Side-chain swaps in a nanobody against a Bacillales tyrosine-protein phosphatase

Target, a tyrosine-protein phosphatase from Bacillales: MIDIHCHILPGIDDGAKNIEDSLNMARAAVKQGIHTIIATPHHQNSKYLNPKEDILLKVSELNEAIQEENISITILPGQETRIYGEILEDYNNNEILPLNHSNYLFIELPSGHVPRYTQQLLYDIQLQGLIPIIVHPERNQEIIERPEILFQFVEKGALTQVTAASISGAFGKKIKEFSFQLIDASLTHFLASDAHNISNRNFKVVEAFDLVEKRYGVDTVDMFLENAEYLVSGKSVFKDIPTKVKRKKILGIF

Starting nanobody, numbered sequentially along the chain: EVQLVESGGGLVQPGGSLRLSCAASGFKFSNYFMAWFRQAPGKEREGVSGIQPSVGTTYYADSVKGRFTISSDNAKNTVYLQMNSLRPEDTAVYYCARLLNVDGWYTGSGSVRYWGKGTLVTVSS

Co-folded model of the target and the binder:
């Protein structure tokens, strides 16, 4: 399988601290059945600045180390960009890196809110011929409280990526249940690890896909696995017509 | 519907050969890890061999290395196990399995949801 969201590059964000951590993450990914990772370091958040050229160098160096260690995995370049107003200016200045040099662009929202300019920026990104992917929307507090915000983004052409750890329950029951509500409503198009280490922020993709298969069947698992392949190849991904998130009914009176 | 159909089991003398086949349907064959497991009478089900059809990587239990060969025909969605130099301790029901990961096939501890019905291999003089 292909993992499109991973903090595996050494020493550049809150993921792998050094090359040995990166190699241990690569070995853990192979055990999960992953043969390809898109490295997506944080960029333009309050802590980390990782422009395209720095990422490309680190990906090349890590692939060399992986080959020397005979680890059966390939690292592709990518970036997890925190949303900000100048994304398109910086894209045109060669600082923003879509996943594997495709048209698919990761956008991270702040954890606590959705910036007011988000809808306009997502539209402008699409006018440039890019396809915005909102990462882990299930971990945004405003979206959890008002999921119709995400529905409007998806209805207008944005894609989303749900985190394997959210589905597995590592971020708690509330985020787990909301992740399933996003799948129910066709509001998410990719499932990826967002792995940072081999401990508390590990891959979890096998556990997550097993739960998805139990709940939705094999066709939903195949859709997520194939969408990752289509993304890497620069092809259009499968997407159903989105619906609004429905309230869960409790057994009893209603 | 996911289906795994094994064939090619039978009675063989020690030192003989058998070829097992597993026809898979109802899923994207190349998305997954395919494995052979076996269960001898009174023993736990154990991993024998595995393959990733998309990349062609193969895996073997130490007890079968050099004697067994796993392969796939991706156009036919079929996995094969060529068993040579068979021993009485190879007597078991052989199961085809579909997995998401490599880690579960070595120990029989993986979460395997889809099994074939099994095919009996008996190695006896």
């Amino acid at each position: 399988m292909i993992d499109i969201h991973c903090h595996i590059l050494p020493g550049i964000d809150d993921g792998a601290k050094n090359i040995e951590d990166s190699l241990n993450m690569a070995r853990a990914a192979v055990k999960q059945g992953i043969h390809t990772i898109i490295a997506t370091p944080h960029h333009q958040n309050s802590k980390y600045l990782n422009p395209k050229e720095d990422i490309l160098l680190k990906v090349s160096e890590l692939n060399e180390a992986i080959q020397e260690e005979n680890i059966s995995i390939t690292i592709l370049p990518g970036q997890e960009t925190r949303i900000y107003g100048e994304i398109l200016e910086d894209y045109n200045n060669n600082e923003i890196l879509p996943l594997n040099h495709s048209n698919y662009l990761f956008i991270e929202l702040p954890s606590g809110h959705v910036p007011r300019y988000t809808q306009q920026l997502l539209y402008d990104i699409q006018l440039q011929g890019l396809i915005p992917i909102i990462v882990h929307p299930e971990r945004n507090q405003e979206i959890i409280e008002r999921p119709e915000i995400l529905f409007q983004f998806v209805e207008k052409g944005a894609l989303t990526q749900v985190t394997a750890a959210s589905i597995s329950g590592a971020f708690g029951k509330k985020i787990k249940e909301f992740s399933f509500q996003l799948i129910d409503a066709s509001l998410t198009h990719f499932l990826a690890s967002d792995a940072h280490n081999i401990s508390n922020r590990n891959f979890k993709v096998v556990e997550a896909f097993d739960l998805v298969e139990k709940r939705y069947g094999v066709d939903t698992v195949d859709m997520f696995l194939e969408n990752a392949e289509y993304l890497v190849s620069g092809k259009s991904v499968f997407k159903d017509i989105p619906t609004k998130v429905k309230r869960k009914k409790i057994l009893g009176i209603f | 519907e996911v289906q795994l159909v094994e064939s090619g089991g039978g009675l063989v003398q020690p030192g003989g050969s058998l070829r097992l086949s597993c026809a898979a349907s109802g899923f994207k064959f190349s998305n997954y890890f395919m494995a052979w497991f076996r269960q001898a009478p009174g023993k736990e089900r154990e991993g024998v061999s595995g393959i990733q059809p998309s990349v062609g990587t193969t895996y073997y239990a130490d007890s079968v290395k050099g004697r067994f060969t796993i392969s796939s025909d991706n156009a036919k969605n079929t996995v094969y196990l060529q068993m040579n130099s068979l021993r009485p301790e190879d007597t078991a029901v052989y199961y085809c399995a579909r997995l998401l990961n490599v880690d579960g096939w070595y120990t029989g501890s993986g979460s395997v949801r889809y099994w074939g019905k099994g095919t009996l291999v008996t190695v006896s003089s």

All structures and effects on binding here are computational predictions, judged from modelled interfaces rather than measured.

Variant 1. The swap F27M, in CDR1 of the binder, improved predicted binding. The phenylalanine had only grazed target V218 and D222, and methionine did the same, while the binder's neighbouring K28 stopped resting against D222. A flexible side chain may fit this edge of the interface more easily than a rigid ring, but no new contact accounted for the gain. The variant became the current lead, and M27 was carried forward.

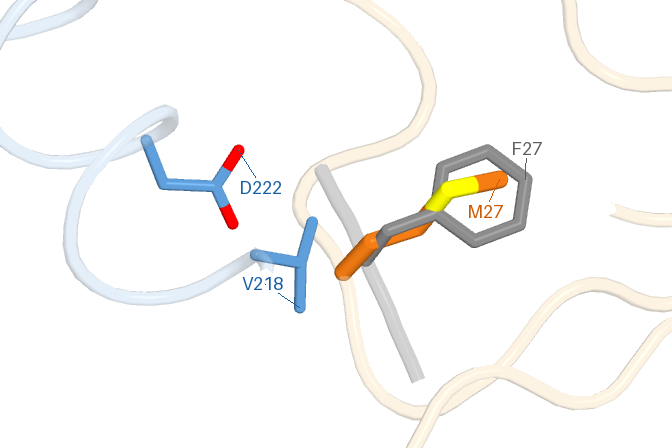
F27M beside target V218 and D222, with the old side chain gray, the new one orange and target residues blue, as in all the close-ups. Only one of the repeated predictions is pictured each time, with dashes for its possible hydrogen bonds; the discussion ignores those that don't recur across predictions.

Variant 2. Q52T, in CDR2, was inferior to the current lead by the score. Glutamine had reached the backbone of target G33 and hydrogen-bonded to it, whereas the shorter threonine made no lasting contact. The binder's CDR3 contacts changed too: N101 left target V206 for M1 and G33 and bonded to the backbone of target Q32, D103 no longer leaned on target K31, and R113 lost its bond to the backbone of target D210. Glutamine's reach probably mattered, and Q52 stayed.

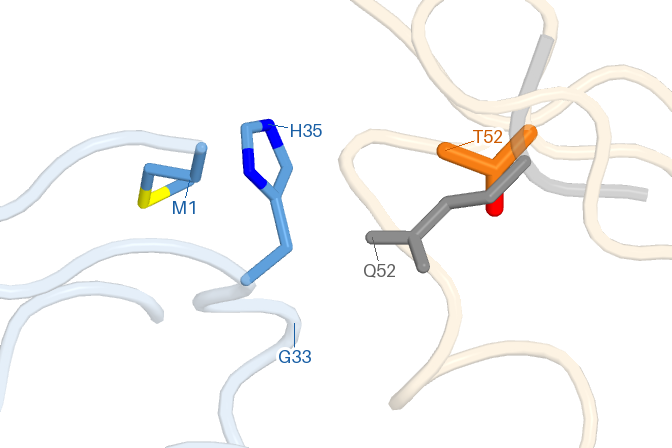
Q52T with target M1, G33 and H35.

Variant 3. With R98D, in CDR3, predicted binding was greatly reduced. The arginine had formed a salt bridge with E213, on a target helix. Aspartate is much shorter and carries the same charge as that glutamate, so the swap presumably traded attraction for repulsion. The variant could not be placed reliably on the target, which left its contacts unknown, and the current lead kept R98.

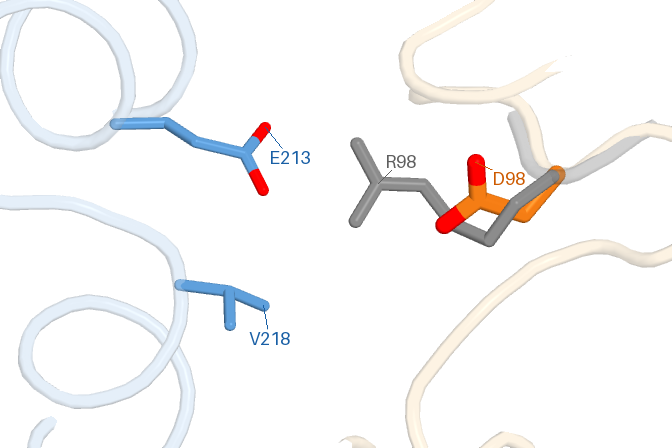
R98D laid onto the earlier design's pose, with target E213 and V218.

Variant 4. V55L, in CDR2, was expected to hurt binding badly. Valine had rested against H35 in a target loop, and with leucine the prediction settled on no dependable binding arrangement. Both residues are hydrophobic, but leucine extends farther and branches at a different carbon. The spot beside the histidine may have had room only for a compact side chain, and V55 was retained.

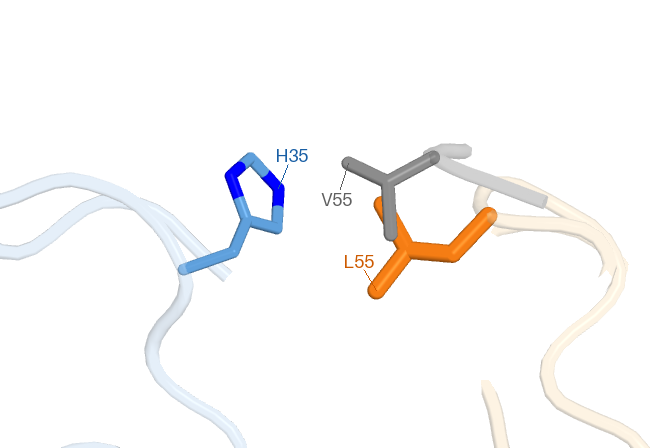
V55L next to target H35.

Variant 5. The CDR3 swap N101E was far inferior by the score. Asparagine had lain against target Q32 and V206, while the glutamate variant gave no trustworthy complex to inspect. Glutamate adds both length and a negative charge, and either could have been awkward in a confined spot bordered by a hydrophobic valine. The current lead was unchanged.

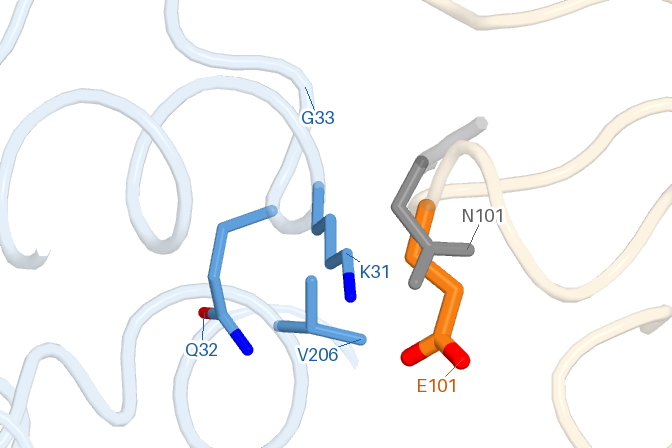
N101E with target K31, Q32, G33 and V206.

Variant 6. N101V, at the same position, reduced predicted binding. Valine kept the contact with target V206 but gave up the one with target Q32, and the binder's adjacent L100 came away from V206. Offering a hydrophobic partner to the target's valine was therefore not enough. A side chain that branches so close to the backbone may have crowded or stiffened the loop, and the swap was dropped.

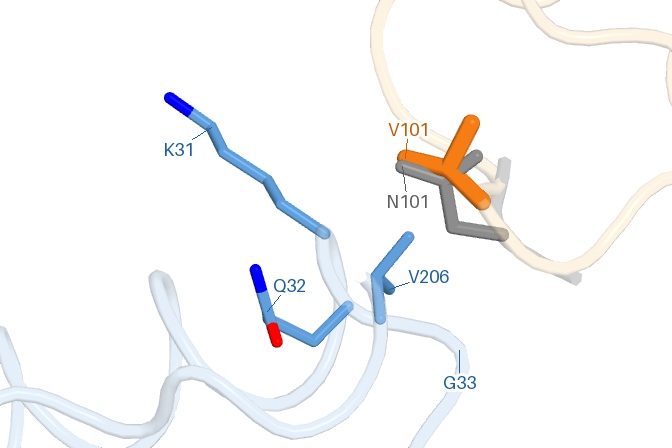
N101V with target K31, Q32, G33 and V206.

Variant 7. Y114D, at the end of CDR3, sharply reduced predicted binding. The tyrosine had both lain against target E213 and hydrogen-bonded to it. No reliable complex emerged for the aspartate variant, but the swap removed a broad ring and a hydrogen-bond donor while adding a negative charge near a glutamate. Together with R98D, it suggested that acidic side chains suited the surroundings of E213 poorly. Y114 remained in place.

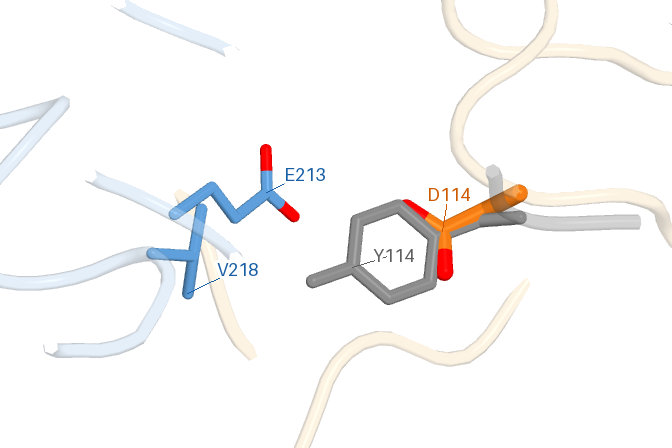
Y114D with target E213 and V218.

Variant 8. For D103I, in CDR3, the score was far inferior to that of the current lead. Aspartate had sat against target K31, where its negative charge may have complemented the lysine even without a modelled salt bridge. Isoleucine is uncharged, bulkier and hydrophobic. The position of this variant on the target was too uncertain to show which difference mattered, and D103 was kept.

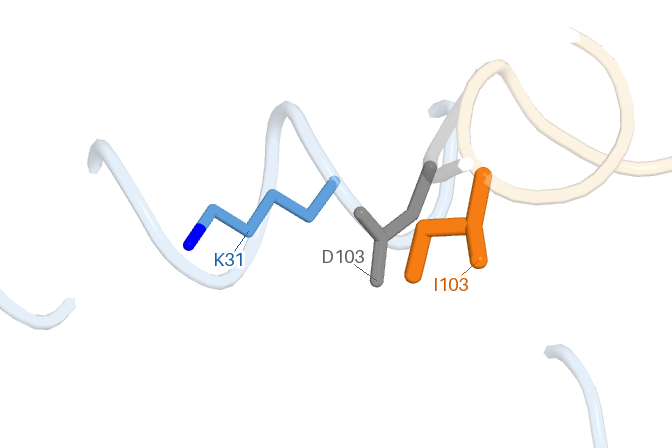
D103I next to target K31.

Variant 9. N101G, in CDR3, was expected to help binding. Where asparagine had pressed against target Q32 and V206, glycine only brushed target K31, Q32, G33 and V206. Farther away, the binder's K28 gained a salt bridge with target E226. Since glutamate and valine had both fared worse than asparagine, a plausible reading was that the loop benefited from less bulk or more backbone freedom here. This variant became the current lead, carrying M27 and G101.

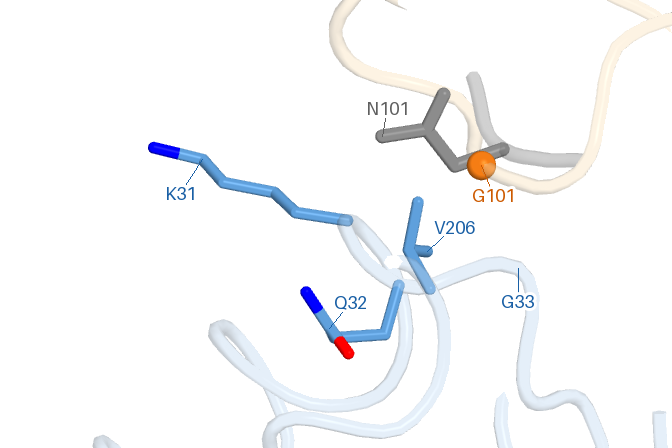
N101G with target K31, Q32, G33 and V206.

Variant 10. The CDR1 swap N31L was superior by the score. The binder's asparagine had hydrogen-bonded to target D222 and touched L225. Leucine gave up that bond but lay along a longer stretch of the helix, against target D222, L225, E226 and E229, and the binder's Y32 gained a hydrogen bond to the backbone of D222. Leucine can cover both another leucine and the carbon stems of acidic side chains, which probably outweighed the lost polar contact. L31 joined M27 and G101 in the new current lead.

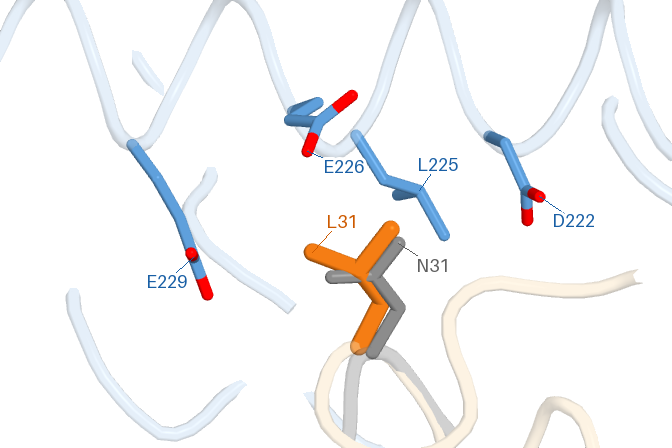
N31L with target D222, L225, E226 and E229.

Variant 11. G101F, in CDR3, caused a large drop in predicted binding. The ring made fuller contact with target Q32 and V206 than glycine had. However, the binder's L100 lost its contact with V206, and its R113 lost the hydrogen bond to the backbone of target D210. Filling this space seemed to disturb the rest of the loop, consistent with the other side chains tried here, so G101 stayed.

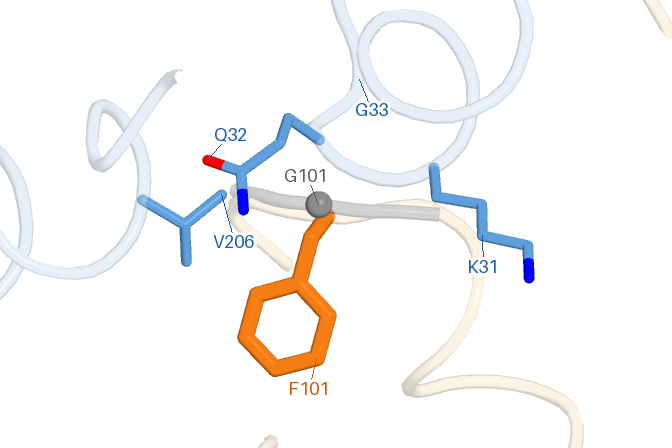
G101F with target K31, Q32, G33 and V206.

Variant 12. D103S, in CDR3, was expected to hurt binding. In the current lead, the aspartate lay against target K31 and also shared a backbone-to-backbone hydrogen bond with it. Serine preserved only the bond. The binder's V102 gained contact with target G33, but its L100 parted from target V206 and its Y114 no longer bonded to target E213. With both serine and isoleucine falling short, aspartate's charge or shape appeared useful, and it was retained.

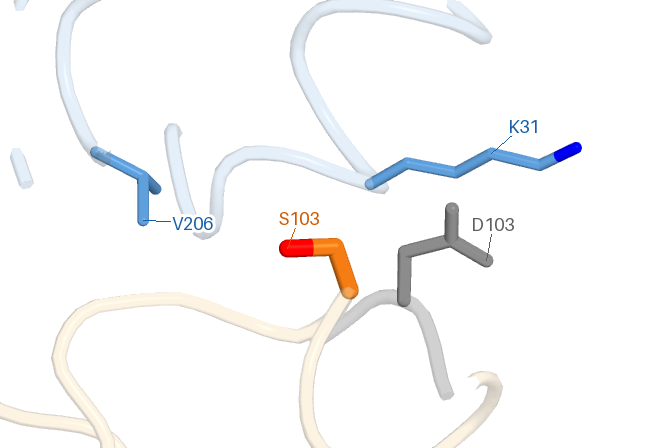
D103S with target K31 and V206.

Variant 13. After V102I, in CDR3, predicted binding was essentially unchanged. Isoleucine kept valine's backbone hydrogen bond and its contact with target K31, and it also reached target G33. Elsewhere, the binder's R113 was no longer close to the like-charged target K214. Neither change brought a clear benefit, perhaps because this position worked mainly through its backbone. The current lead kept V102.

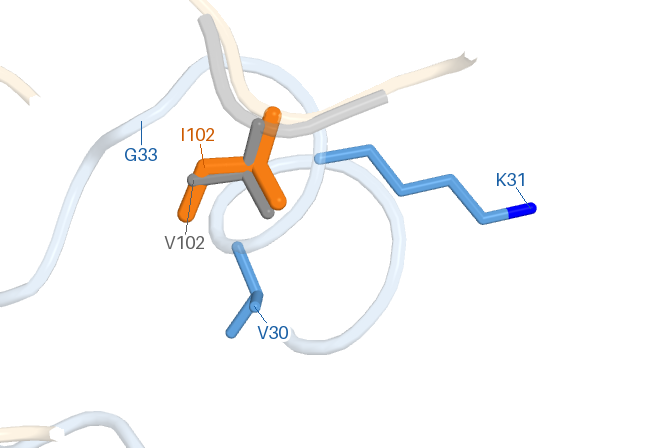
V102I with target V30, K31 and G33.

Variant 14. Y32W, in CDR1, proved far inferior by the score. The binder's tyrosine had nestled against target V221, D222 and L225, hydrogen-bonding to both the side chain and the backbone of D222. Tryptophan kept those neighbours and added target V218, but lost the bond to the backbone. The larger ring may have fitted the helix less precisely, although the contact changes were modest for so large a drop. Y32 was kept.

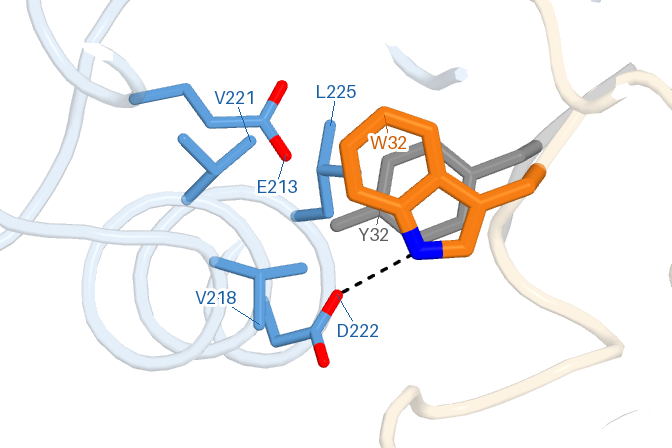
Y32W with target E213, V218, V221, D222 and L225.

Variant 15. G101P, in CDR3, was expected to hurt binding severely. Proline sat against target F209, E213 and V221, a different patch from the one glycine had skimmed. The binder's V102 switched its backbone hydrogen bond from target K31 to G33 and met target V206, which L100 no longer touched. The binder's Y32 also lost its bond to the backbone of target D222. Proline's constrained backbone probably forced the loop into a less favorable arrangement, and glycine remained.

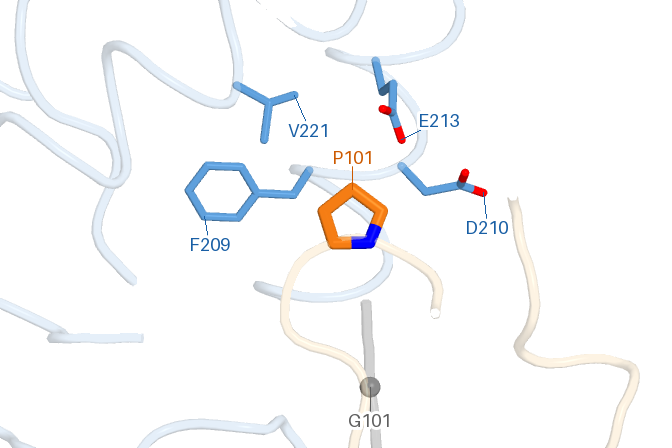
G101P with target F209, D210, E213 and V221, the old binder laid onto the new pose.

Variant 16. With V55Q, in CDR2, predicted binding was reduced. Glutamine stayed against target H35 and added a hydrogen bond to it, but the binder's S54 lost its own bond to that histidine. The new bond thus only replaced an existing one. As with leucine, a longer side chain seemed to suit this spot less well than compact valine, which was retained.

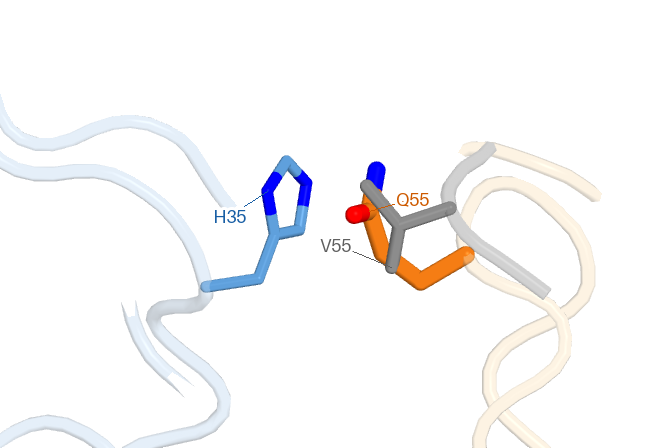
V55Q next to target H35.

Variant 17. S111K, in CDR3, left predicted binding about the same. Neither serine nor lysine made a persistent contact with the target, so the added charge had no evident partner. The binder's L100 lost contact with target V206, which suggested that this loss alone did not explain the declines in earlier variants. The swap was not carried forward.

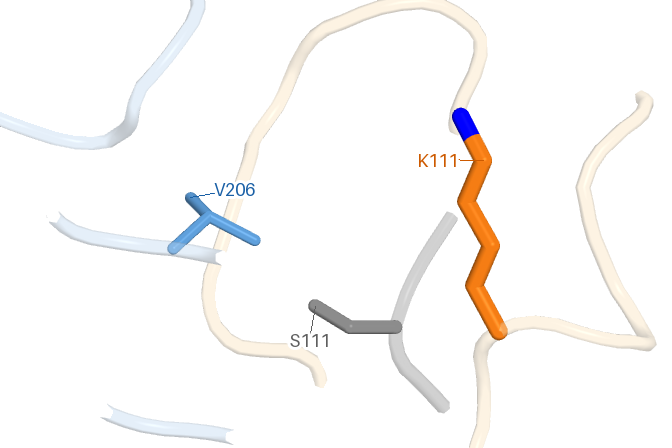
S111K with target V206.

The best design overall was variant 10, combining F27M, N101G and N31L. It was far superior to the starting nanobody by the score, and its interface was predicted with confidence.

Final nanobody: EVQLVESGGGLVQPGGSLRLSCAASGMKFSLYFMAWFRQAPGKEREGVSGIQPSVGTTYYADSVKGRFTISSDNAKNTVYLQMNSLRPEDTAVYYCARLLGVDGWYTGSGSVRYWGKGTLVTVSS

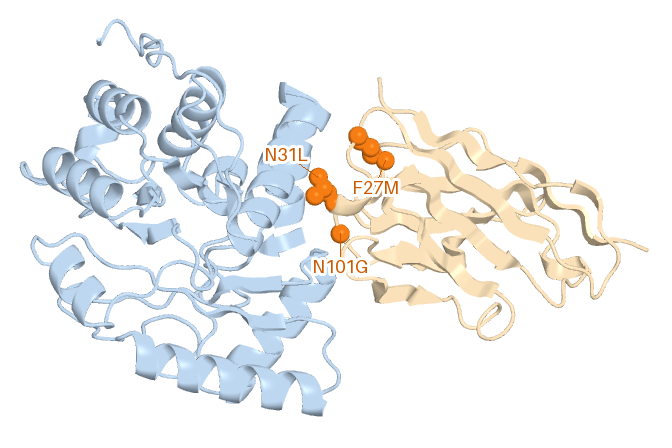
The whole final complex, with the target pale blue, the binder pale orange and the side chains that differ from the start as orange spheres.

Along the target helix bearing D222, the predictions favored close-fitting hydrophobic cover supported by polar contacts. That meant leucine at binder position 31 over target L225, tyrosine at 32 bonding to target D222, and K28 paired with target E226, with methionine preferred to phenylalanine at 27. Around target E213 they favored positive charge and hydrogen-bond donors, supplied by binder R98, R113 and Y114, while binder L100 covered target V206 and F209.

Near target K31, G33 and H35, the predictions favored glycine at binder position 101, valine or isoleucine at 102 and aspartate at 103, with the backbones of the last two bonding to K31. In CDR2 they favored a glutamine at 52 long enough to reach G33, and a compact valine at 55 beside the S54 bond to H35. The swaps to avoid, by these predictions, were aspartate near target E213, bulk or rigidity at binder position 101, loss of the aspartate at 103, a shorter side chain at 52, and larger ones at 32 or 55, even when they added a contact.